# Antibody Fv design against adenosylcobinamide kinase

The site on this adenosylcobinamide kinase from Myxococcia poses a mixed chemical problem. Prolines and other nonpolar residues lie among acidic and basic side chains, on short helices and loops with exposed backbone. A binder has to cover the nonpolar surface while still giving the polar groups partners. All structures and binding outcomes here were predicted by computation, and none was measured.

Target sequence: MFTFVSGGLRSGKSNYALRRASELGAPPWLYVAPEIEGDDDLKARLARHRRDQDAIWRLKDAPEHLEHALDPELVDGHGAMVLDRFSLWLSGRLAAAPGVGDRALLDEVERLANRLYHCSIPVVLVTTEVGLGFLPAHVPDRRLVNVVGIANQILAERAGSVVFMVSGVAQRLR

Starting Fv: VH: DVQLQESGPSLVKPSQTLSLTCSVTGDSITNVVVSWIRKFPGNRLEYMGYVYNSEFEFYNPSLKSRISITRDTSKNQYYLDLNSVTTEDTATYYCANVNLDYWGQGTLVTVSA VL: DIVLTQSPATLSVTPGNSVSLSCRASQSVNTNLHWYQQKSHESPRLLIKAASRRESGIPSRFSGSGSGTDFTLSINSVETEDFGMYFCQQRFRQSVTFGGGTKLEIK

Predicted structure:
């Protein structure tokens, strides 16, 4: 069972997810996203700690294959997880393997959705809503928009709760 | 090595406020979030709450109208205030890190006329 | 609130024998169940986190199992230093509760 949260840039989707996760479970909480190490603002906000046992939020970089963020050895001992920046993770997957077909990546997203459905702790997944603007002229950018849009549909279908963020306001869709 | 130590009065009269201090040594409380727990006579443990900041905090609903947890980073201390105590608040009070991995020694507080 | 019921309330054992302590939750806590030991005049000590993960420095004779509503702490070949109180604790959702404890005493 997981919550699917989407929205545009600066929609408040990450803030919503952090608050929602803290309502779904007691600390410690797990925060998984790509490129955490380069995000000083995130670190300053969520976790200042010298030891893992003192962390209230435990920050981890997203693994290469995101379904492994749900492995028991990572998940166990946490009250909830935020899986943030899904669209950024997928973008990185597309860039790292330009010869990999979209079907193979979407099959990976199906496996992630199944792992999220069966996860032992509450998970709040955060993604970017795409496709409300003009299609990009550059073909690889168009591919990204299409793949993220389809991946979001796969994830939202399996989610127990679906939330759309607009201007800091949560709209529950399901 | 991080260590926690509770201090405060051992005897408090009914209707007064119980005030306890958790002193933290070995690290700054900017790095250590503290929870409060109490153990009643008869060995029942009750989780009381924590405060990290205004966004992340928890108070046990059974205590919510009476409990306040604060801190002073310059003294490296957390504080517990429990208002309007009764004899049923007689317990050993502990502070622990928020994840309950390590605890202080505990301090017995008796509420009695 | 999620109620944790521990049984038995008291368990008498001869050192060298093995025991199992039970903790039952009133509703599923998945694997968010932890075990503590408290000896006389000491503070609680974390033994097992997340149902089965032994904390660093805890002897291998301690093990935990279970998920959902039924959990077990096992102590193989009890040593004299193991006598005391044992508590289960859960942190599922915004609920943090403890069981009533099992006293492990010498037979």
């Amino acid at each position: 069972m997981f919550t699917f949260v989407s929205g545009g840039l600066r929609s408040g989707k990450s803030n919503y997810a952090l608050r929602r996760a803290s309502e779904l479970g007691a600390p410690p909480w797990l925060y998984v996203a790509p490129e955490i190490e380069g995000d000083d603002d995130l670190k300053a906000r969520l976790a200042r700690h010298r030891r893992d046992q003192d962390a209230i939020w435990r920050l981890k970089d997203a693994p290469e294959h995101l379904e492994h963020a749900l492995d028991p050895e990572l998940v166990d001992g946490h009250g909830a997880m935020v899986l943030d920046r899904f669209s950024l993770w997928l973008s990185g997957r597309l860039a790292a393997a330009p010869g990999v077909g979209d079907r193979a990546l979407l099959d990976e997203v199906e496996r992630l959705a199944n792992r999220l459905y069966h996860c032992s702790i509450p998970v709040v997944l955060v993604t970017t809503e795409v496709g409300l603007g003009f299609l990009p002229a550059h073909v690889p950018d168009r591919r990204l928009v299409n793949v993220v849009g389809i991946a979001n549909q796969i994830l939202a279908e399996r989610a127990g709760s679906v939330v759309f963020m607009v201007s800091g306001v949560a709209q529950r869709l399901r | 090595d991080v260590q926690l130590q509770e201090s405060g009065p051992s005897l408090v009269k009914p209707s007064q406020t119980l005030s306890l201090t958790c002193s933290v040594t070995g690290d700054s409380i900017t790095n250590v979030v503290v929870s409060w727990i109490r153990k009643f006579p008869g060995n029942r443990l009750e989780y009381m709450g924590y405060v990290y900041n205004s966004e992340f905090e928890f108070y046990n609903p059974s205590l919510k109208s009476r409990i306040s947890i604060t801190r002073d980073t310059s003294k490296n201390q957390y504080y517990l205030d429990l208002n309007s105590v009764t004899t049923e608040d007689t317990a050993t009070y502990y502070c622990a890190n928020v994840n309950l991995d390590y605890w202080g020694q505990g301090t017995l507080v008796t509420v009695s006329a | 609130d999620i109620v944790l019921t521990q049984s038995p309330a008291t368990l008498s054992v001869t050192p060298g024998n093995s025991v199992s302590l039970s903790c039952r939750a009133s509703q599923s806590v998945n694997t968010n169940l932890h075990w503590y030991q408290q000896k006389s005049h000491e503070s609680p000590r974390l033994l097992i986190k997340a149902a089965s993960r032994r904390e660093s420095g805890i002897p291998s004779r301690f093990s935990g199992s279970g998920s959902g509503t039924d959990f077990t702490l096992s102590i193989n070949s009890v040593e004299t230093e193991d006598f005391g109180m044992y508590f289960c604790q859960q942190r599922f959702r915004q609920s943090v509760t403890f069981g009533g404890g099992t006293k492990l005493e010498i037979k």

Numbering is sequential along each chain. Binder residues are labelled VH or VL, and all others belong to the target. Each mutant was built on, and compared with, the parent sequence, meaning the best design up to that point.

## VH Y52S

The predicted affinity with VH Y52S showed a steep decline from the parent sequence. In CDR-H2, the tyrosine had rested against I56, in a target loop. The mutant could not be placed on the target reliably, so its contacts were unknown. Serine keeps a hydroxyl but probably lacked the bulk to cover the isoleucine.

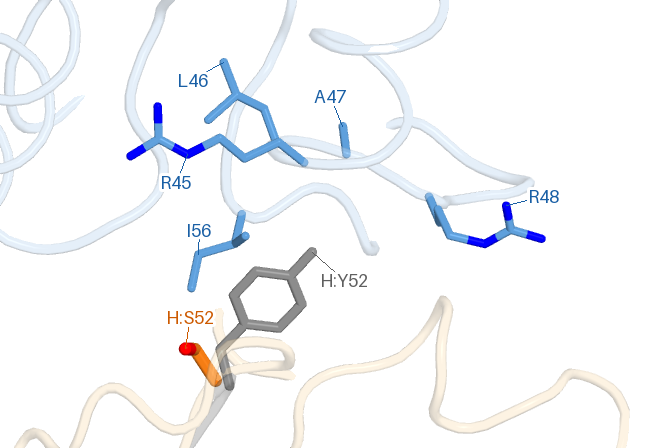
VH Y52S laid onto the parent's pose near target R45, R48 and I56, with the old side chain gray, the new one orange and target residues blue. The close-ups each come from a single predicted structure, whose polar contacts are dashed; the text follows the consensus of the predictions, so the two can differ.

## VH Y52N

VH Y52N greatly weakened predicted binding. Again the model found no dependable arrangement for the complex. Asparagine is larger than serine but still short and polar, and was probably a poor substitute for an aromatic face against I56. The tyrosine stayed.

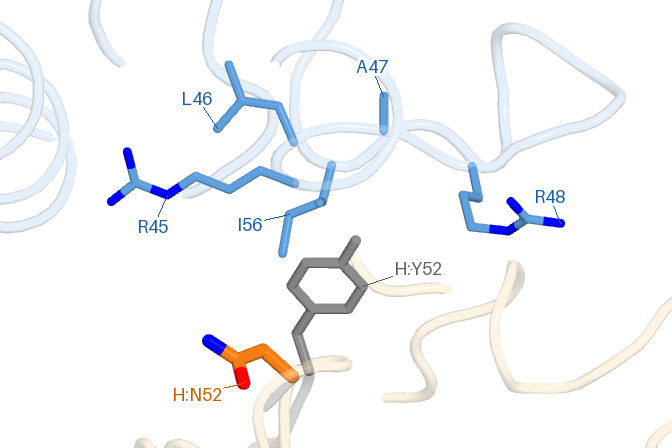
VH Y52N overlaid on the parent's pose, with target R45, L46, A47, R48 and I56.

## VH T30K

What VH T30K did to this binder was raise its predicted affinity. Both threonine and lysine at this CDR-H1 position only grazed target R48, so the contacts did not explain the gain. The replacement was carried into the parent sequence.

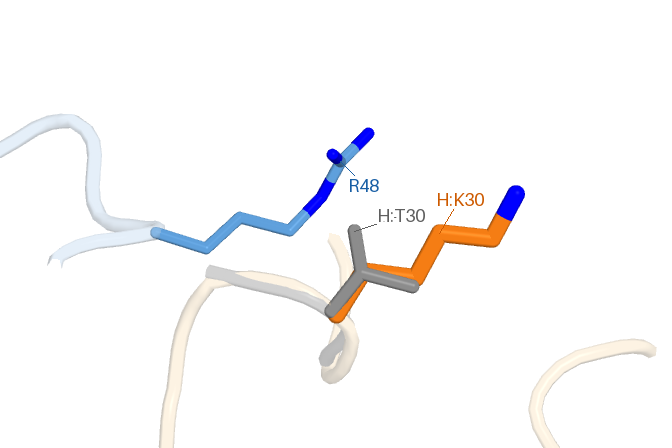
VH T30K beside target R48.

## VH D101K

In terms of predicted binding, VH D101K was a step backward from the parent sequence. The CDR-H3 aspartate had lain against target Q53, whereas the lysine made no lasting contact. VH V33 gained packing on I56, but VH N97 lost its hydrogen bond to the Q53 backbone and framework residue VH V2 left R51. The long, positive side chain may have unsettled the loop around Q53.

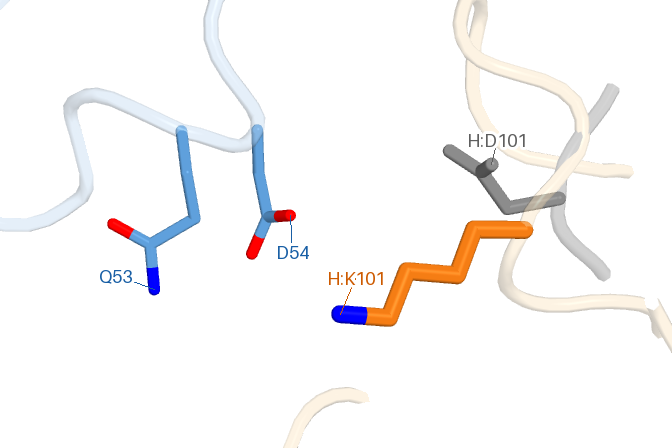
VH D101K with target Q53 and D54.

## VH G26E/Y52V

With VH G26E/Y52V, the binder was predicted to grip the target far less well. VH G26, in CDR-H1, had only brushed R50. In the current parent, VH Y52 both packed on I56 and hydrogen-bonded to the R45 backbone. The mutant gave no trustworthy complex. Valine offers neither the ring nor the hydroxyl, which fitted the earlier results at this position, but the glutamate's share of the loss could not be separated out.

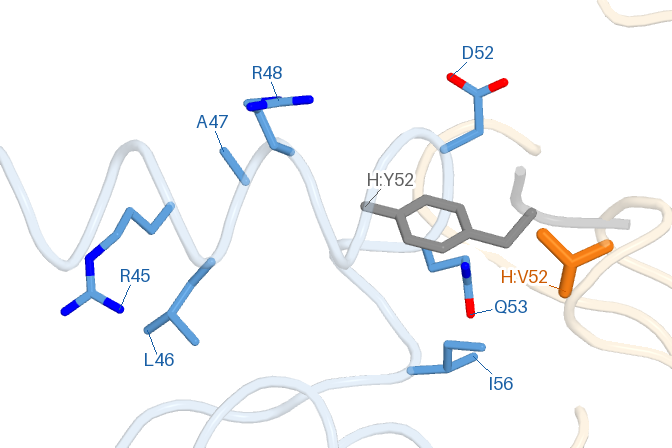
VH Y52V, one replacement of the pair, with target residues including R45, R48 and I56.

## VH N97V

The computed affinity with VH N97V fell far below that of the parent sequence. This CDR-H3 asparagine had hydrogen-bonded to target D54 and the Q53 backbone, and the valine held no steady contact. Two neighbouring hydrogen bonds also went, from VH N99 to the A55 backbone and from VH Y102 to D54, as did VH V2 packing on R51. New packing of VH V33 on I56 did not compensate. The amide appeared to support a polar network that a hydrocarbon side chain could not join.

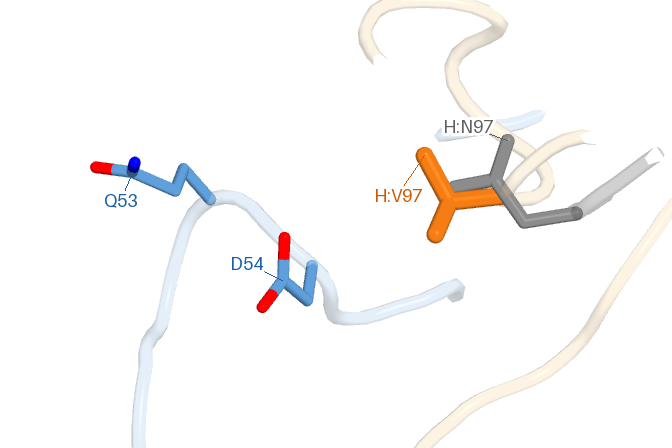
VH N97V next to target Q53 and D54.

## VH N99W

VH N99W sharply weakened modelled binding. The asparagine, also in CDR-H3, had packed on target P28 and hydrogen-bonded to the backbone of Q53 and A55. With tryptophan, the binding geometry was left uncertain. The indole was probably too bulky for a position so close to the target's main chain, and unable to reproduce the amide's bonds.

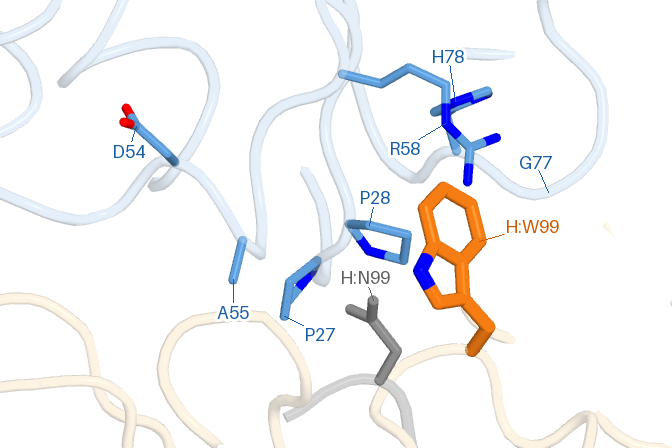
VH N99W among target residues including P27, P28, D54 and A55.

## VH D101T

The effect of VH D101T was to raise predicted affinity. Where aspartate had only packed on target Q53, threonine formed a hydrogen bond to it. Elsewhere, VH N31 gained packing on R48 and VH V33 on I56, while VL R91 bonded to the P27 backbone. Since lysine had done worse here, removing the negative charge was not enough in itself, and a short, neutral hydrogen-bonding group seemed to suit the glutamine. The mutant became the parent sequence.

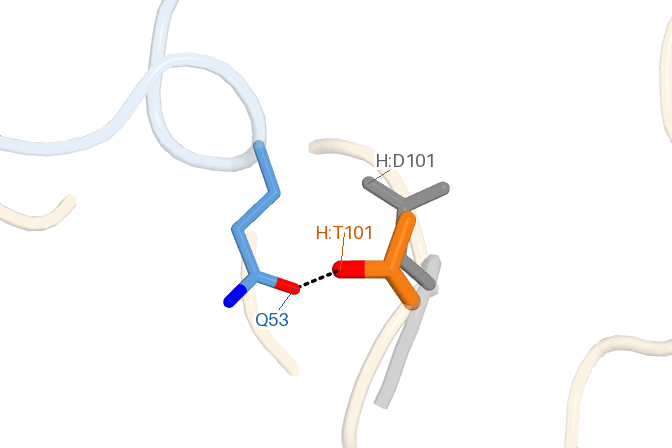
VH D101T beside target Q53.

## VH N97H/VL N30Y

For predicted binding, VH N97H/VL N30Y was a step down from the parent sequence. The histidine packed on D54 and bonded to its backbone, in place of asparagine's bonds to D54 and the Q53 backbone. In CDR-L1, the tyrosine still touched S120 but lacked the original backbone hydrogen bond. VH N99 and VH T101 also lost their bonds to Q53, and VH Y102 its packing on R51. Both rings may have fitted less well than the small amides, though neither could be blamed alone.

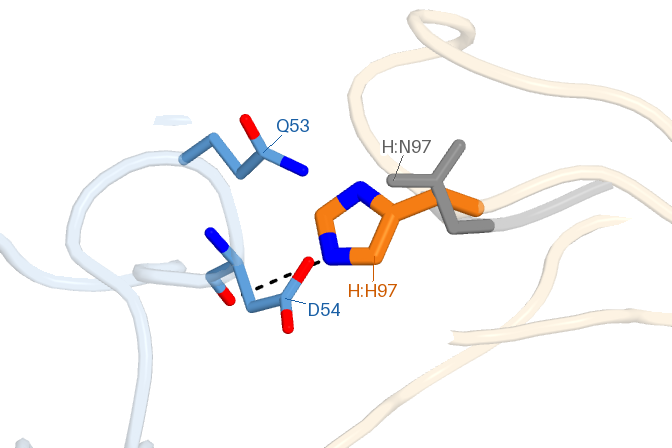
VH N97H, one replacement of the pair, with target Q53 and D54.

## VH N99A

With VH N99A, the binder gripped the target less well in the model. Alanine kept the packing on P28 but not the hydrogen bonds to the Q53 and A55 backbone. Other contacts shifted: VH V32 met D54, for example, while VH Y52 lost its bond to R45 and VH F56 left L46. The decline was milder than with tryptophan, suggesting that this position needed both a compact side chain and hydrogen bonding.

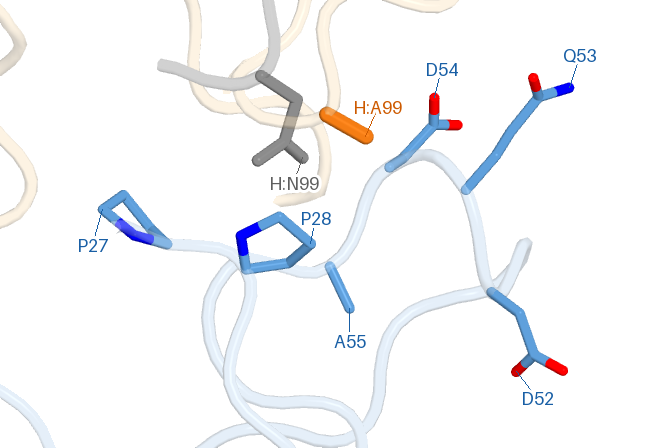
VH N99A with target residues including P28, Q53 and A55.

## VH Y50E

The affinity predicted for VH Y50E marked a large decline from the parent sequence. This CDR-H2 tyrosine had covered target P27 and I56, and no credible bound structure emerged for the mutant. Glutamate would put a charge against two nonpolar residues, probably paying to shed its water without gaining a partner.

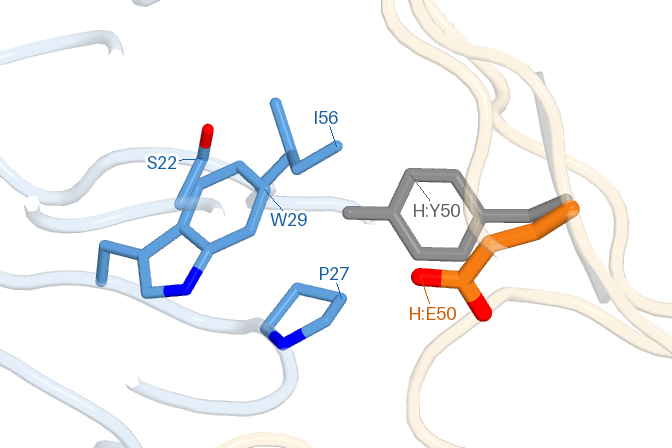
VH Y50E superposed on the parent's pose, with target S22, P27, W29 and I56.

## VL Q94L

VL Q94L was predicted to weaken binding severely. The CDR-L3 glutamine had hydrogen-bonded to the backbone of S22 and packed on E23, near the end of a target helix. The mutant's placement was unreliable. Leucine is similar in size but has no polar group, which probably suited this exposed backbone and acidic neighbour poorly.

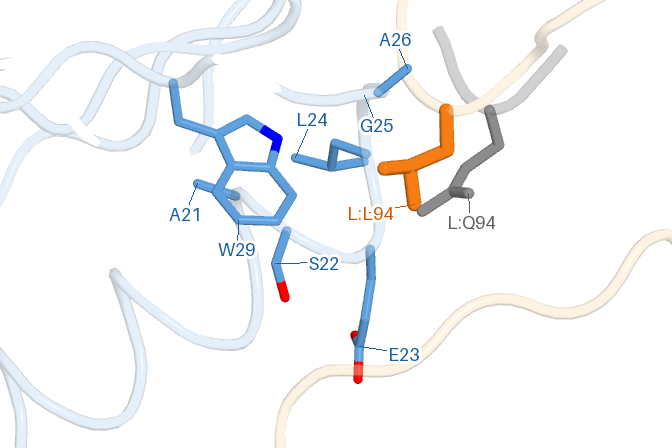
VL Q94L laid onto the parent's pose, near target residues including S22, E23 and L24.

## VL Q94Y

What VL Q94Y did was lower predicted affinity by a wide margin, again without a well-defined complex. Tyrosine can form hydrogen bonds, but its rigid ring may have kept the hydroxyl from reaching the S22 backbone as the flexible amide had. The glutamine stayed.

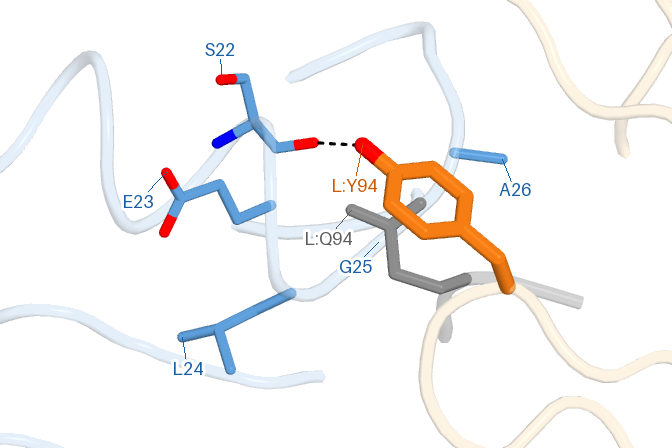
VL Q94Y with target S22, E23, L24, G25 and A26.

## VL N32Q/R93G

In terms of predicted binding, VL N32Q/R93G was an improvement over the parent sequence. In CDR-L1, the asparagine had scarcely reached H78 and I121. Glutamine, one carbon longer, hydrogen-bonded to D76, S120 and the G77 backbone, and packed on S120 and I121. In CDR-L3, glycine kept the main-chain hydrogen bond that arginine had made with A26 and added one with L24, perhaps because its backbone could adjust more freely.

Among other shifts, VL A50 gained packing on D76 and VH N97 lost its bond to D54. Both replacements were kept, although their separate contributions were unknown.

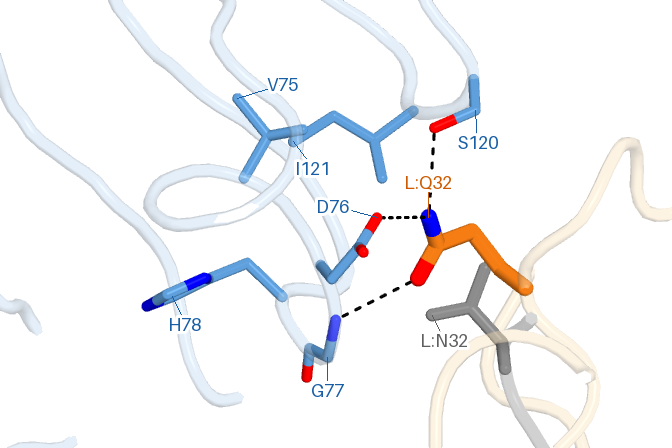
VL N32Q, one replacement of the pair, with target residues including D76, G77, S120 and I121.

## Resulting design

The best design combined VH T30K/D101T with VL N32Q/R93G. It was predicted to bind far better than the starting Fv, with a confidently modelled interface.

Final Fv: VH: DVQLQESGPSLVKPSQTLSLTCSVTGDSIKNVVVSWIRKFPGNRLEYMGYVYNSEFEFYNPSLKSRISITRDTSKNQYYLDLNSVTTEDTATYYCANVNLTYWGQGTLVTVSA VL: DIVLTQSPATLSVTPGNSVSLSCRASQSVNTQLHWYQQKSHESPRLLIKAASRRESGIPSRFSGSGSGTDFTLSINSVETEDFGMYFCQQRFGQSVTFGGGTKLEIK

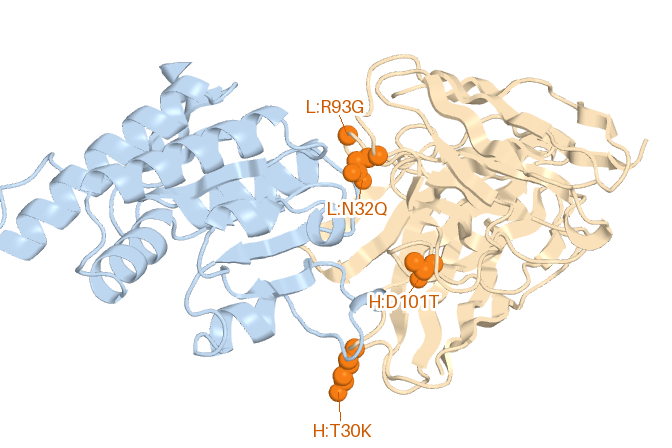
The whole final complex, with the target pale blue, the binder pale orange and side chains that differ from the start as orange spheres.

## What this target wants from a binder

The predictions favored aromatic cover over the nonpolar patch, with VH Y50 on target P27 and I56, and VH Y52 on I56. Around target Q53, they favored compact, neutral hydrogen-bonding side chains: asparagine at VH 97 and 99, and threonine at VH 101.

On the VL side, glutamine was preferred at position 94, beside target S22 and E23. VL Q32, reaching target D76, G77 and S120, was favored as a pair with VL G93, whose backbone bonded to L24 and A26. Lysine was favored at VH 30 for no evident structural reason.

Other contacts in the final model were never varied. These included VH F56 against target L18, W29, L46 and W57, and salt bridges from VH D27 to R50, VH E55 to R45 and VL R53 to D76.

The predictions argued against small polar residues at VH 52, an acid at VH 50 and lysine at VH 101. They also disfavored trading the amides at VH 97, VH 99 and VL 94 for nonpolar or bulky aromatic side chains.